# Swapping side chains on a nanobody against a Thermodesulfovibrio sensor kinase

A proline in a loop of the target, with valine, tyrosine and leucine from the binder gathered against it, is the landmark of this site. The target is a heavy metal sensor signal transduction histidine kinase from Thermodesulfovibrio, possibly just one domain of it, and the binder is a nanobody.

Target sequence: MKKLIIKWQRLVQNNTTCPRCADTGLEIEKAYIKLKESLKHFNIEVLLEKHELTETEFNKNPLISNLILINDKPLEAWISAETGQSKCCSVCGDEECRTIQFRGNIYEAIPENLIIKASLIAASELIPIDKKSSILTIKNFK

Starting binder: QVQLVESGGGLVQVGGSLRLSCVVSGSYPDDSFMGWYRQAPGKRREMVADIVNGKYPLYAGSVKGRFTISRDNAKKTSYLQMNNVKPEDTGVYYCRLLYEDNYWGQGTQVTVSS

A model of the two together, with the target as the first chain:
Amino acid sequence: MKKLIIKWQRLVQNNTTCPRCADTGLEIEKAYIKLKESLKHFNIEVLLEKHELTETEFNKNPLISNLILINDKPLEAWISAETGQSKCCSVCGDEECRTIQFRGNIYEAIPENLIIKASLIAASELIPIDKKSSILTIKNFK
Amino acid sequence: QVQLVESGGGLVQVGGSLRLSCVVSGSYPDDSFMGWYRQAPGKRREMVADIVNGKYPLYAGSVKGRFTISRDNAKKTSYLQMNNVKPEDTGVYYCRLLYEDNYWGQGTQVTVSS
């Protein structure tokens, strides 16, 4: 069985994360439920891995917070989005935090539909394509 | 001990091209984050491009389509190809390597003139 591993990492302090990460957490769980149900029909197991970053890790690179990786590839790379920065909440101190820009919109919290889009593109790479397709034989038979 | 040395900065005309190089000394994993950041006068340092997990380039929206990041693991070198440069690309460009800690270069100045 092929695996689609969705990894989400974010800064957590005292069991609290910033509002954009908390909102992303809700969105990714909704996406996970739909993807798990849908992709089981293609023998694809969907796994959700949540990783908590320490303050030390975050301070070294704030842009690793609120990062979604699908089979080790960033969500932005799957959908050809851009990565940006905007002012964070008080949980993150004075640092700027990750944003995603896609088709003219800037997202601080990562919405369910972008997570699903990226995951479905990644899942398409897990579906094998046979050299002899039955579709090639549905043309007019002599 | 890991050290980073940038080169290739300088003066470039609007619409022109420039290639920055960053040579890394020491040992580091192939799946390290390797990237380029810049700082314009009066602004915070911002990410320009980053190679996530050593494989996947990501770009700031302001440079996507114009700049290309790459790495050559055999030469321990990161490159930033800057095409169609604009005045807002002026700043100090820093190479960065991250795997357990941040390692920064000293920076190289890029100045875009009309």

Every structure and effect on binding described here comes from computation, not experiment. Residues are numbered sequentially along each chain, not by an antibody scheme.

Of the binder's three variable loops, CDR2 covers that proline, target Pro74, while CDR3 meets target Lys60 and Asn61, with CDR1 nearby. Each mutant is made from and compared with the working design, the best so far, beginning with the starting binder.

## Y56L+Y59F

In CDR2, binder Tyr56 rests against target Asp72, Lys73 and Pro74, and binder Tyr59 shares a backbone hydrogen bond with target Thr83. Is Y56L+Y59F a predicted upgrade for binding?

Result: No, it is a predicted downgrade. The mutant has no reliable placement on the target. Leucine may be a poor substitute for the flat ring at 56, but the two swaps cannot be separated here.

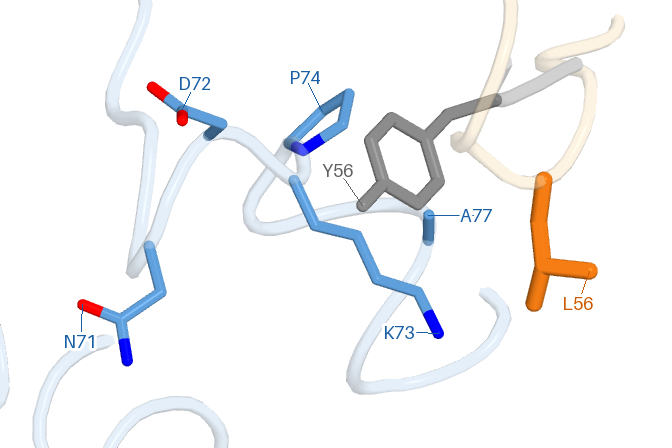
Y56L overlaid on the earlier pose, with the old side chain gray, the new one orange, and target Asn71, Asp72, Lys73, Pro74 and Ala77 blue. Throughout, dashed lines are the polar contacts of just the one model drawn; some don't hold up in repeat predictions, and the text doesn't count them.

## F33P

Binder Phe33, in CDR1, only grazes target Asn61 and Ile64. Would you expect F33P to loosen the binder's hold?

Result: No, the computed hold is about the same, and Phe33 stays. Proline makes no lasting contact, and packing lapses between binder Leu98 and target Asn61 and between binder Asn102 and target Lys60. The phenyl ring apparently contributes little.

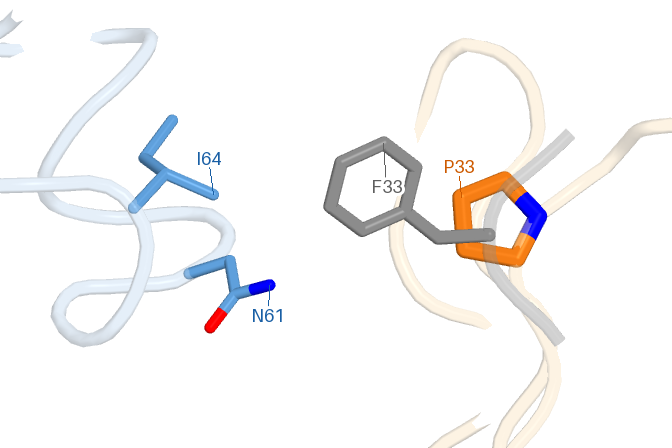
F33P beside target Asn61 and Ile64.

## D101N

Binder Asp101, in CDR3, forms a salt bridge with target Lys60. Could D101N give a tighter modelled hold?

Result: No, the modelled hold stays similar, and Asp101 is retained. Neutral asparagine hydrogen-bonds to the same lysine, which may make up for the lost charge pairing.

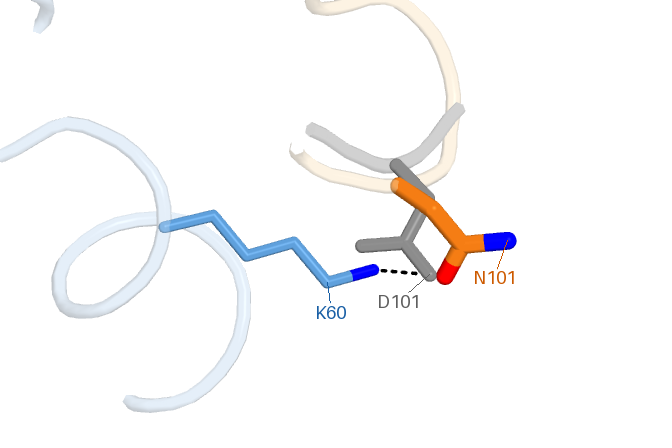
D101N beside target Lys60.

## Y56K

The ring of binder Tyr56 lies along the target loop from Asp72 to Pro74. With Y56K, is predicted binding tightened or loosened?

Result: Loosened, by the look of the prediction, so tyrosine stays. No dependable bound structure emerges. A flexible, positive lysine plausibly offers less packing surface and sits uneasily near target Lys73.

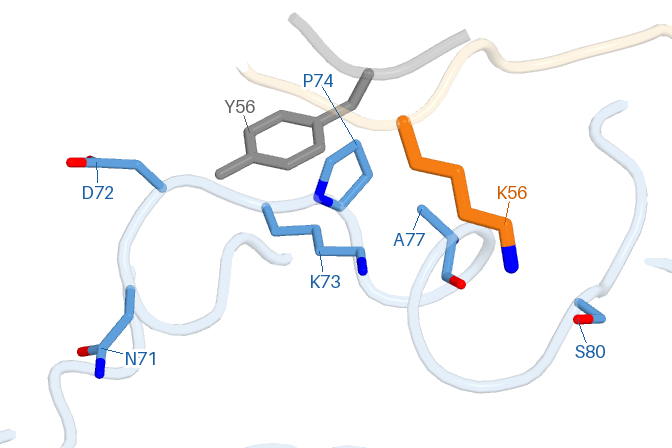
Y56K overlaid on the earlier pose, near target Asp72, Lys73 and Pro74.

## Y59N+L98F

Binder Tyr59 bonds to target Thr83 through the backbone, and binder Leu98, in CDR3, leans on target Asn61. How does Y59N+L98F compare with the working design in predicted affinity?

Result: It is predicted to outperform the working design and takes its place. Binder Asn59 keeps the backbone bond, and Phe98 reaches target Ile64 as well as Asn61. Binder Phe33 now presses on target Ile64 too, and binder Arg96 hydrogen-bonds to target Asn61, while binder Lys64 loses its bond to the backbone of target Ser80. Better burial of the nonpolar isoleucine is a plausible reason, though either swap could contribute.

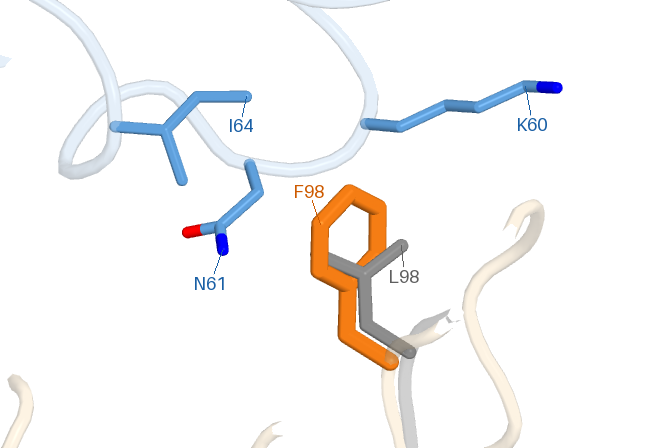
L98F with target Lys60, Asn61 and Ile64.

## Y56D

Binder Tyr56 still lines target Asp72, Lys73 and Pro74. Is Y56D, which brings a negative charge near that lysine, a computed upgrade for binding?

Result: No, it is a large computed downgrade and is dropped. The binder's placement becomes uncertain. Aspartate is probably too short and polar to replace the ring, and target Asp72 may repel it.

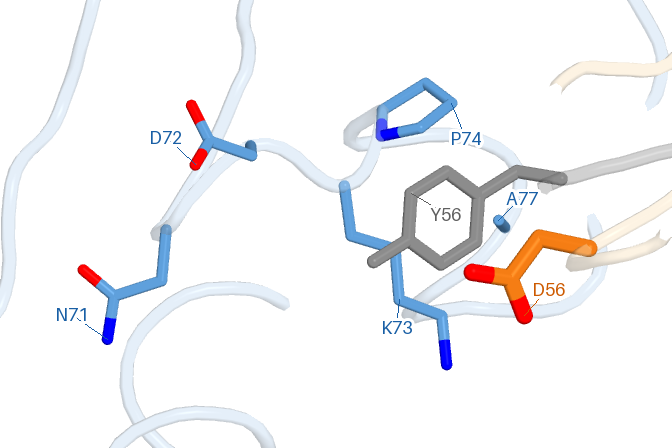
Y56D overlaid on the earlier pose, near target Asp72, Lys73 and Pro74.

## F33L

In the working design, binder Phe33 sits against target Ile64. Would you expect the smaller side chain of F33L to loosen the hold?

Result: No, the predicted hold is essentially unchanged, and Phe33 remains. Leucine merely brushes target Asn61, binder Phe98 slips off target Ile64, and binder Asp101 loses its salt bridge to target Lys60. The contacts do not explain why these losses cost so little.

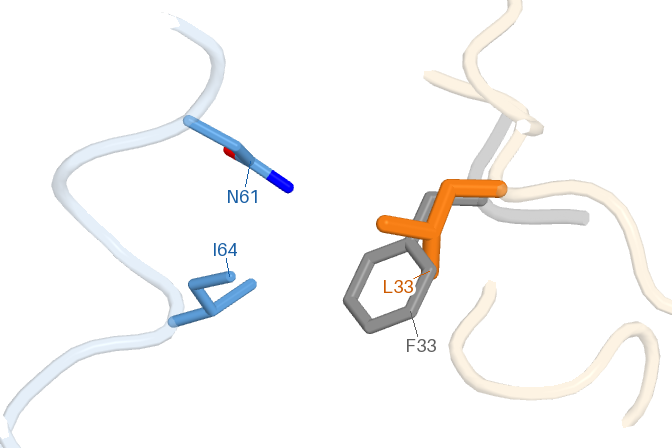
F33L beside target Asn61 and Ile64.

## F98K

Binder Phe98 spans target Asn61 and Ile64. Could F98K give a tighter predicted hold?

Result: No, a far looser hold is predicted, so Phe98 stays. With no trustworthy pose, the new contacts are unknown. A charged amine is costly to pull out of water, which likely makes it a poor neighbour for the isoleucine.

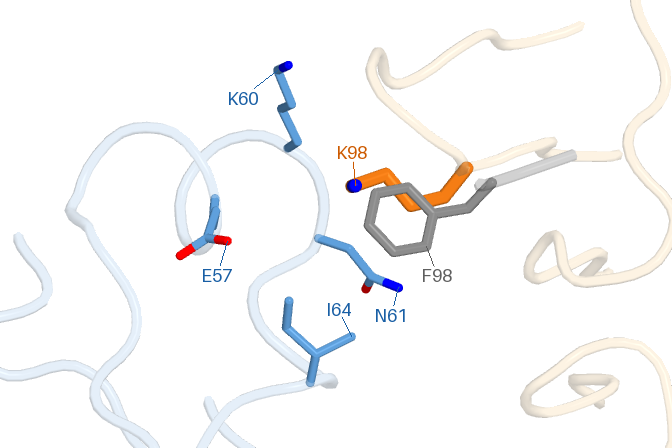
F98K with target Glu57, Lys60, Asn61 and Ile64.

## L58W+F98N

Binder Leu58, in CDR2, nestles among target Pro74, Glu76 and Ala77, while binder Phe98 covers target Asn61 and Ile64. With L58W+F98N, is modelled binding tightened or loosened?

Result: Greatly loosened in the model, and neither swap is kept. The complex has no well-defined arrangement. Tryptophan may crowd the start of the target's helix, and asparagine gives up an aromatic surface, so either could be responsible.

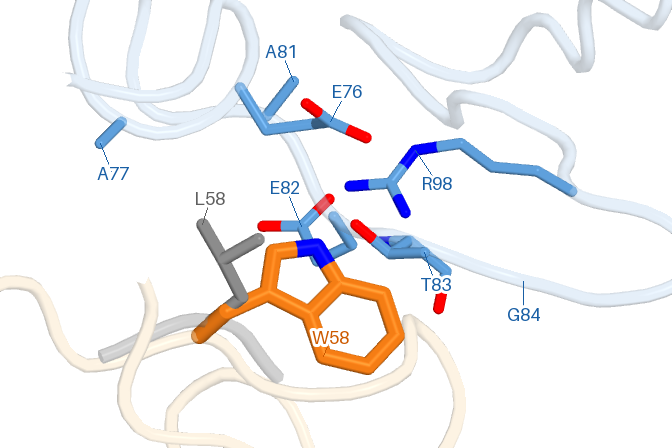
L58W overlaid on the earlier pose, near target Glu76, Ala77, Thr83 and Arg98.

## F33W

Binder Phe33 has target Ile64 as its packing partner. How does the F33W mutant compare with the working design in computed affinity?

Result: It is computed to outperform it by a wide margin and becomes the working design. Tryptophan meets target Asn61, Leu63, Ile64 and Leu67, although binder Asn53 loses its hydrogen bond to the backbone of target Asp72. The larger double ring seems to cover a mostly hydrophobic patch that phenylalanine, leucine and proline cannot span.

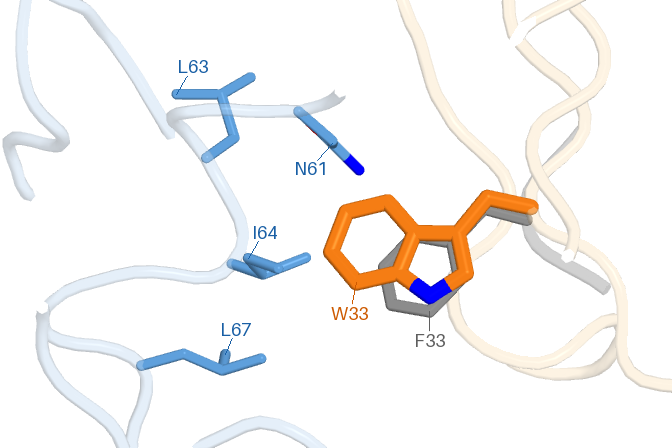
F33W with target Asn61, Leu63, Ile64 and Leu67.

## R96T

Binder Arg96, in CDR3, now only skims target Lys60 and Asn61. Is R96T a predicted upgrade for binding?

Result: Yes, it is a predicted upgrade and is carried forward. Threonine has no persistent contact with the target, but binder Asn53 regains its bond to the backbone of target Asp72. The benefit may come from removing a bulky positive group near target Lys60.

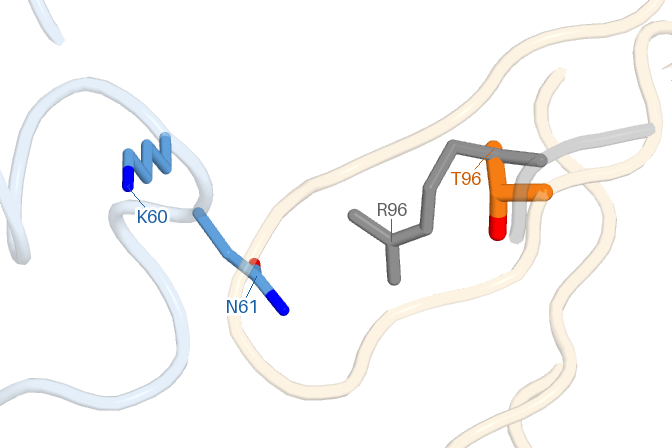
R96T near target Lys60 and Asn61.

## N59Y

Binder Asn59 pairs its backbone with that of target Thr83. Would you expect N59Y, a return to the starting residue, to loosen the hold?

Result: Yes, the modelled hold loosens, and Asn59 stays. The backbone bond survives, and the binder's framework even gains contacts: Arg44 forms a salt bridge with target Glu96, while binder Arg45 and Lys64 hydrogen-bond to target Gln85 and Ser80, respectively. These changes do not account for the decline, but the outcome suggests that Y59N contributes to the earlier gain alongside L98F.

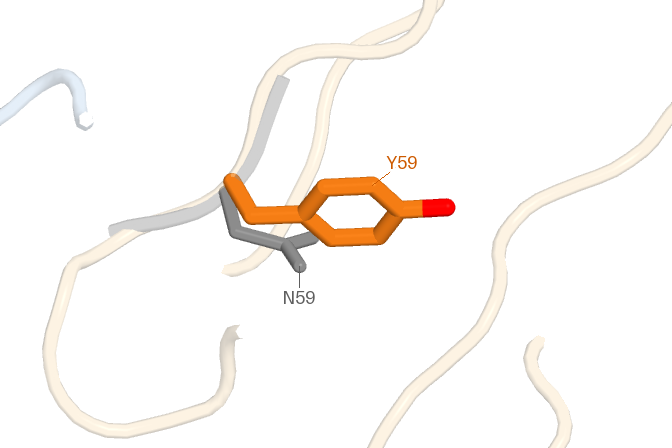
N59Y, with no target residue close enough to draw.

## Y56P+F98W

Binder Tyr56 now lies on target Lys73 and Pro74, and binder Phe98 on target Asn61 and Ile64. Could Y56P+F98W give a tighter computed hold?

Result: No, the computed hold is much looser, and the pair is discarded. No convincing docking is found. Proline removes the aromatic ring and may distort CDR2, while tryptophan may be too large at 98, but neither effect is isolated.

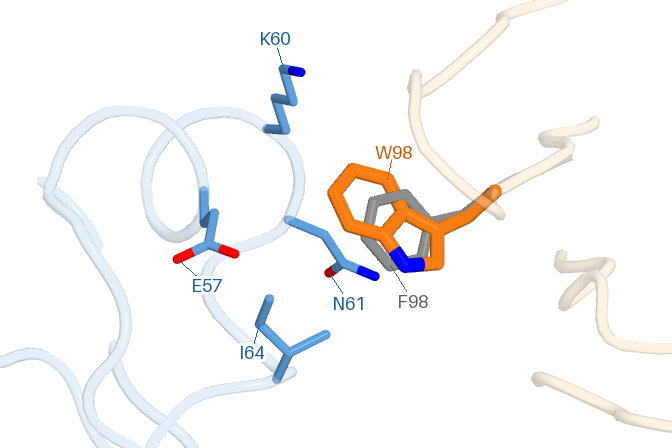
F98W overlaid on the earlier pose, near target Glu57, Lys60, Asn61 and Ile64.

## Y56D alongside Trp33 and Thr96

Binder Tyr56 contacts target Lys73 and Pro74 in a working design that now includes F33W and R96T. With Y56D in this setting, is predicted binding tightened or loosened?

Result: Sharply loosened, going by the prediction, so Tyr56 remains. The pose is again unresolved. Gains elsewhere do not appear to cover for trading this ring for a small charged group.

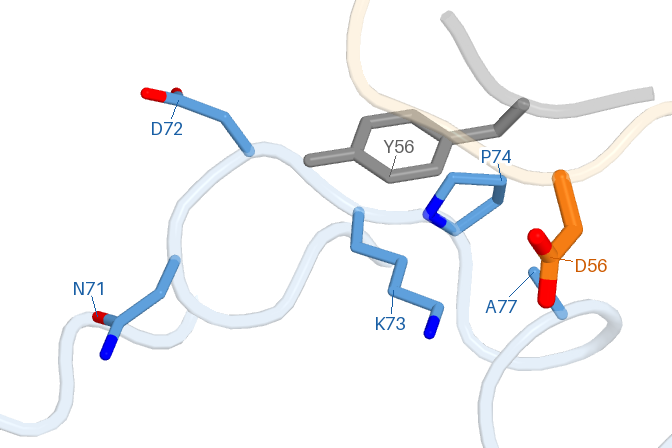
Y56D overlaid on the earlier pose, beside target Asn71 through Pro74 and Ala77.

## Y56W+N59Y

Binder Tyr56 meets target Lys73 and Pro74, and binder Asn59 holds the backbone link to target Thr83. How does Y56W+N59Y compare with the working design in expected affinity?

Result: It is expected to match it closely and is not adopted. Binder Trp56 keeps the packing and adds a hydrogen bond to the backbone of target Asp72, while binder Tyr59 keeps the backbone link. Since N59Y alone is unfavorable in this same design, tryptophan probably offsets it, consistent with a preference for aromatic rings at 56.

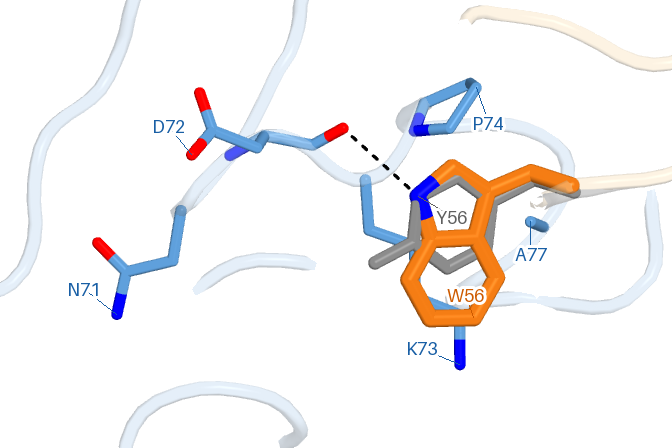
Y56W with target Asn71, Asp72, Lys73, Pro74 and Ala77.

## V52T+N102V

Binder Val52, in CDR2, touches target Pro74. Binder Asn102, in CDR3, lies against target Lys60 and hydrogen-bonds to its backbone. Is V52T+N102V a modelled upgrade for binding?

Result: No, it is a steep modelled downgrade and is left behind. Both new side chains still touch their partners, but valine's cannot make the hydrogen bond. That loss may matter, as may placing threonine's polar hydroxyl by the proline; the pair leaves this open.

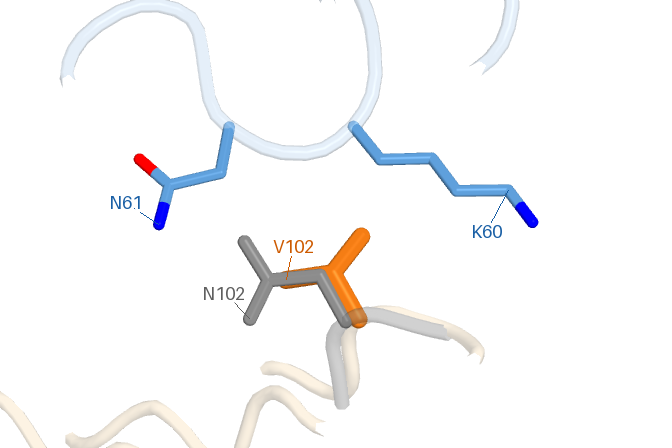
N102V beside target Lys60 and Asn61.

## W33R

In the working design, binder Trp33 rests on target Ile64 and Leu67. Would you expect W33R to loosen the hold?

Result: Yes, the predicted hold loosens greatly, and Trp33 stays. The new arginine lands near the target's Arg98, another positive charge. Binder Phe98 leaves target Ile64, and binder Glu100 loses its backbone hydrogen bond to target Lys60. Repulsion and lost hydrophobic cover probably outweigh the new hydrogen bonds from binder Tyr37 to target Asn61 and binder Arg45 to target Gln85.

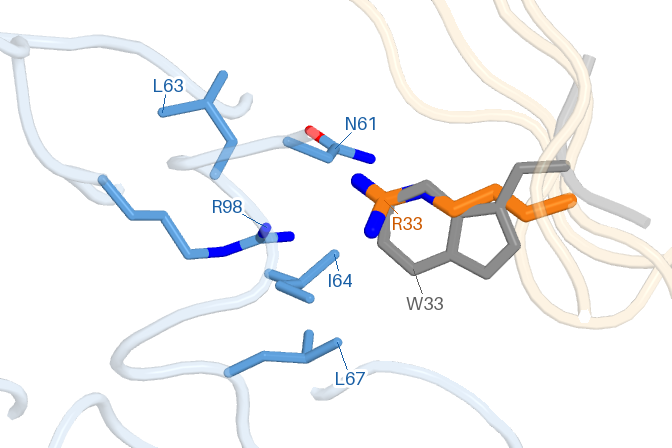
W33R with target Asn61, Leu63, Ile64, Leu67 and Arg98.

## What does this target want from a binder?

The best design overall carries F33W+Y59N+R96T+L98F and is predicted to bind far better than the start, with a confidently modelled interface.

Final binder: QVQLVESGGGLVQVGGSLRLSCVVSGSYPDDSWMGWYRQAPGKRREMVADIVNGKYPLNAGSVKGRFTISRDNAKKTSYLQMNNVKPEDTGVYYCTLFYEDNYWGQGTQVTVSS

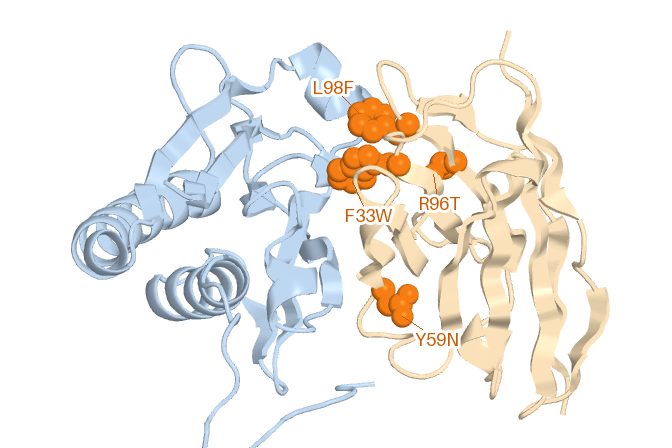
The final complex, with the target pale blue, the binder pale orange and the side chains that differ from the start as orange spheres.

The predictions favor aromatic cover in two places. Over target Ile64 and its neighbours, they favor tryptophan at binder position 33 and phenylalanine at 98. Along target Lys73 and Pro74, they favor tyrosine at binder position 56, with tryptophan a plausible alternative. Binder Val52 and Leu58 complete the nonpolar cluster around the proline, though each is changed only as part of a pair.

Polar contacts border these patches. Target Lys60 engages the backbone of binder Glu100 and the side chains of binder Asp101 and Asn102, with asparagine serving about equally well at 101. The predictions prefer asparagine to tyrosine at binder position 59, and small, neutral threonine to arginine at 96. In the framework, binder Arg44 meets target Asp94 and Glu96, binder Met47 meets target Leu63, Thr83 and Gln85, and binder Lys64 pairs with target Glu82, although no swap tests their importance.

Above all, the predictions favor keeping charge out of the binder's aromatic positions: avoid arginine at 33, lysine or aspartate at 56, and lysine at 98.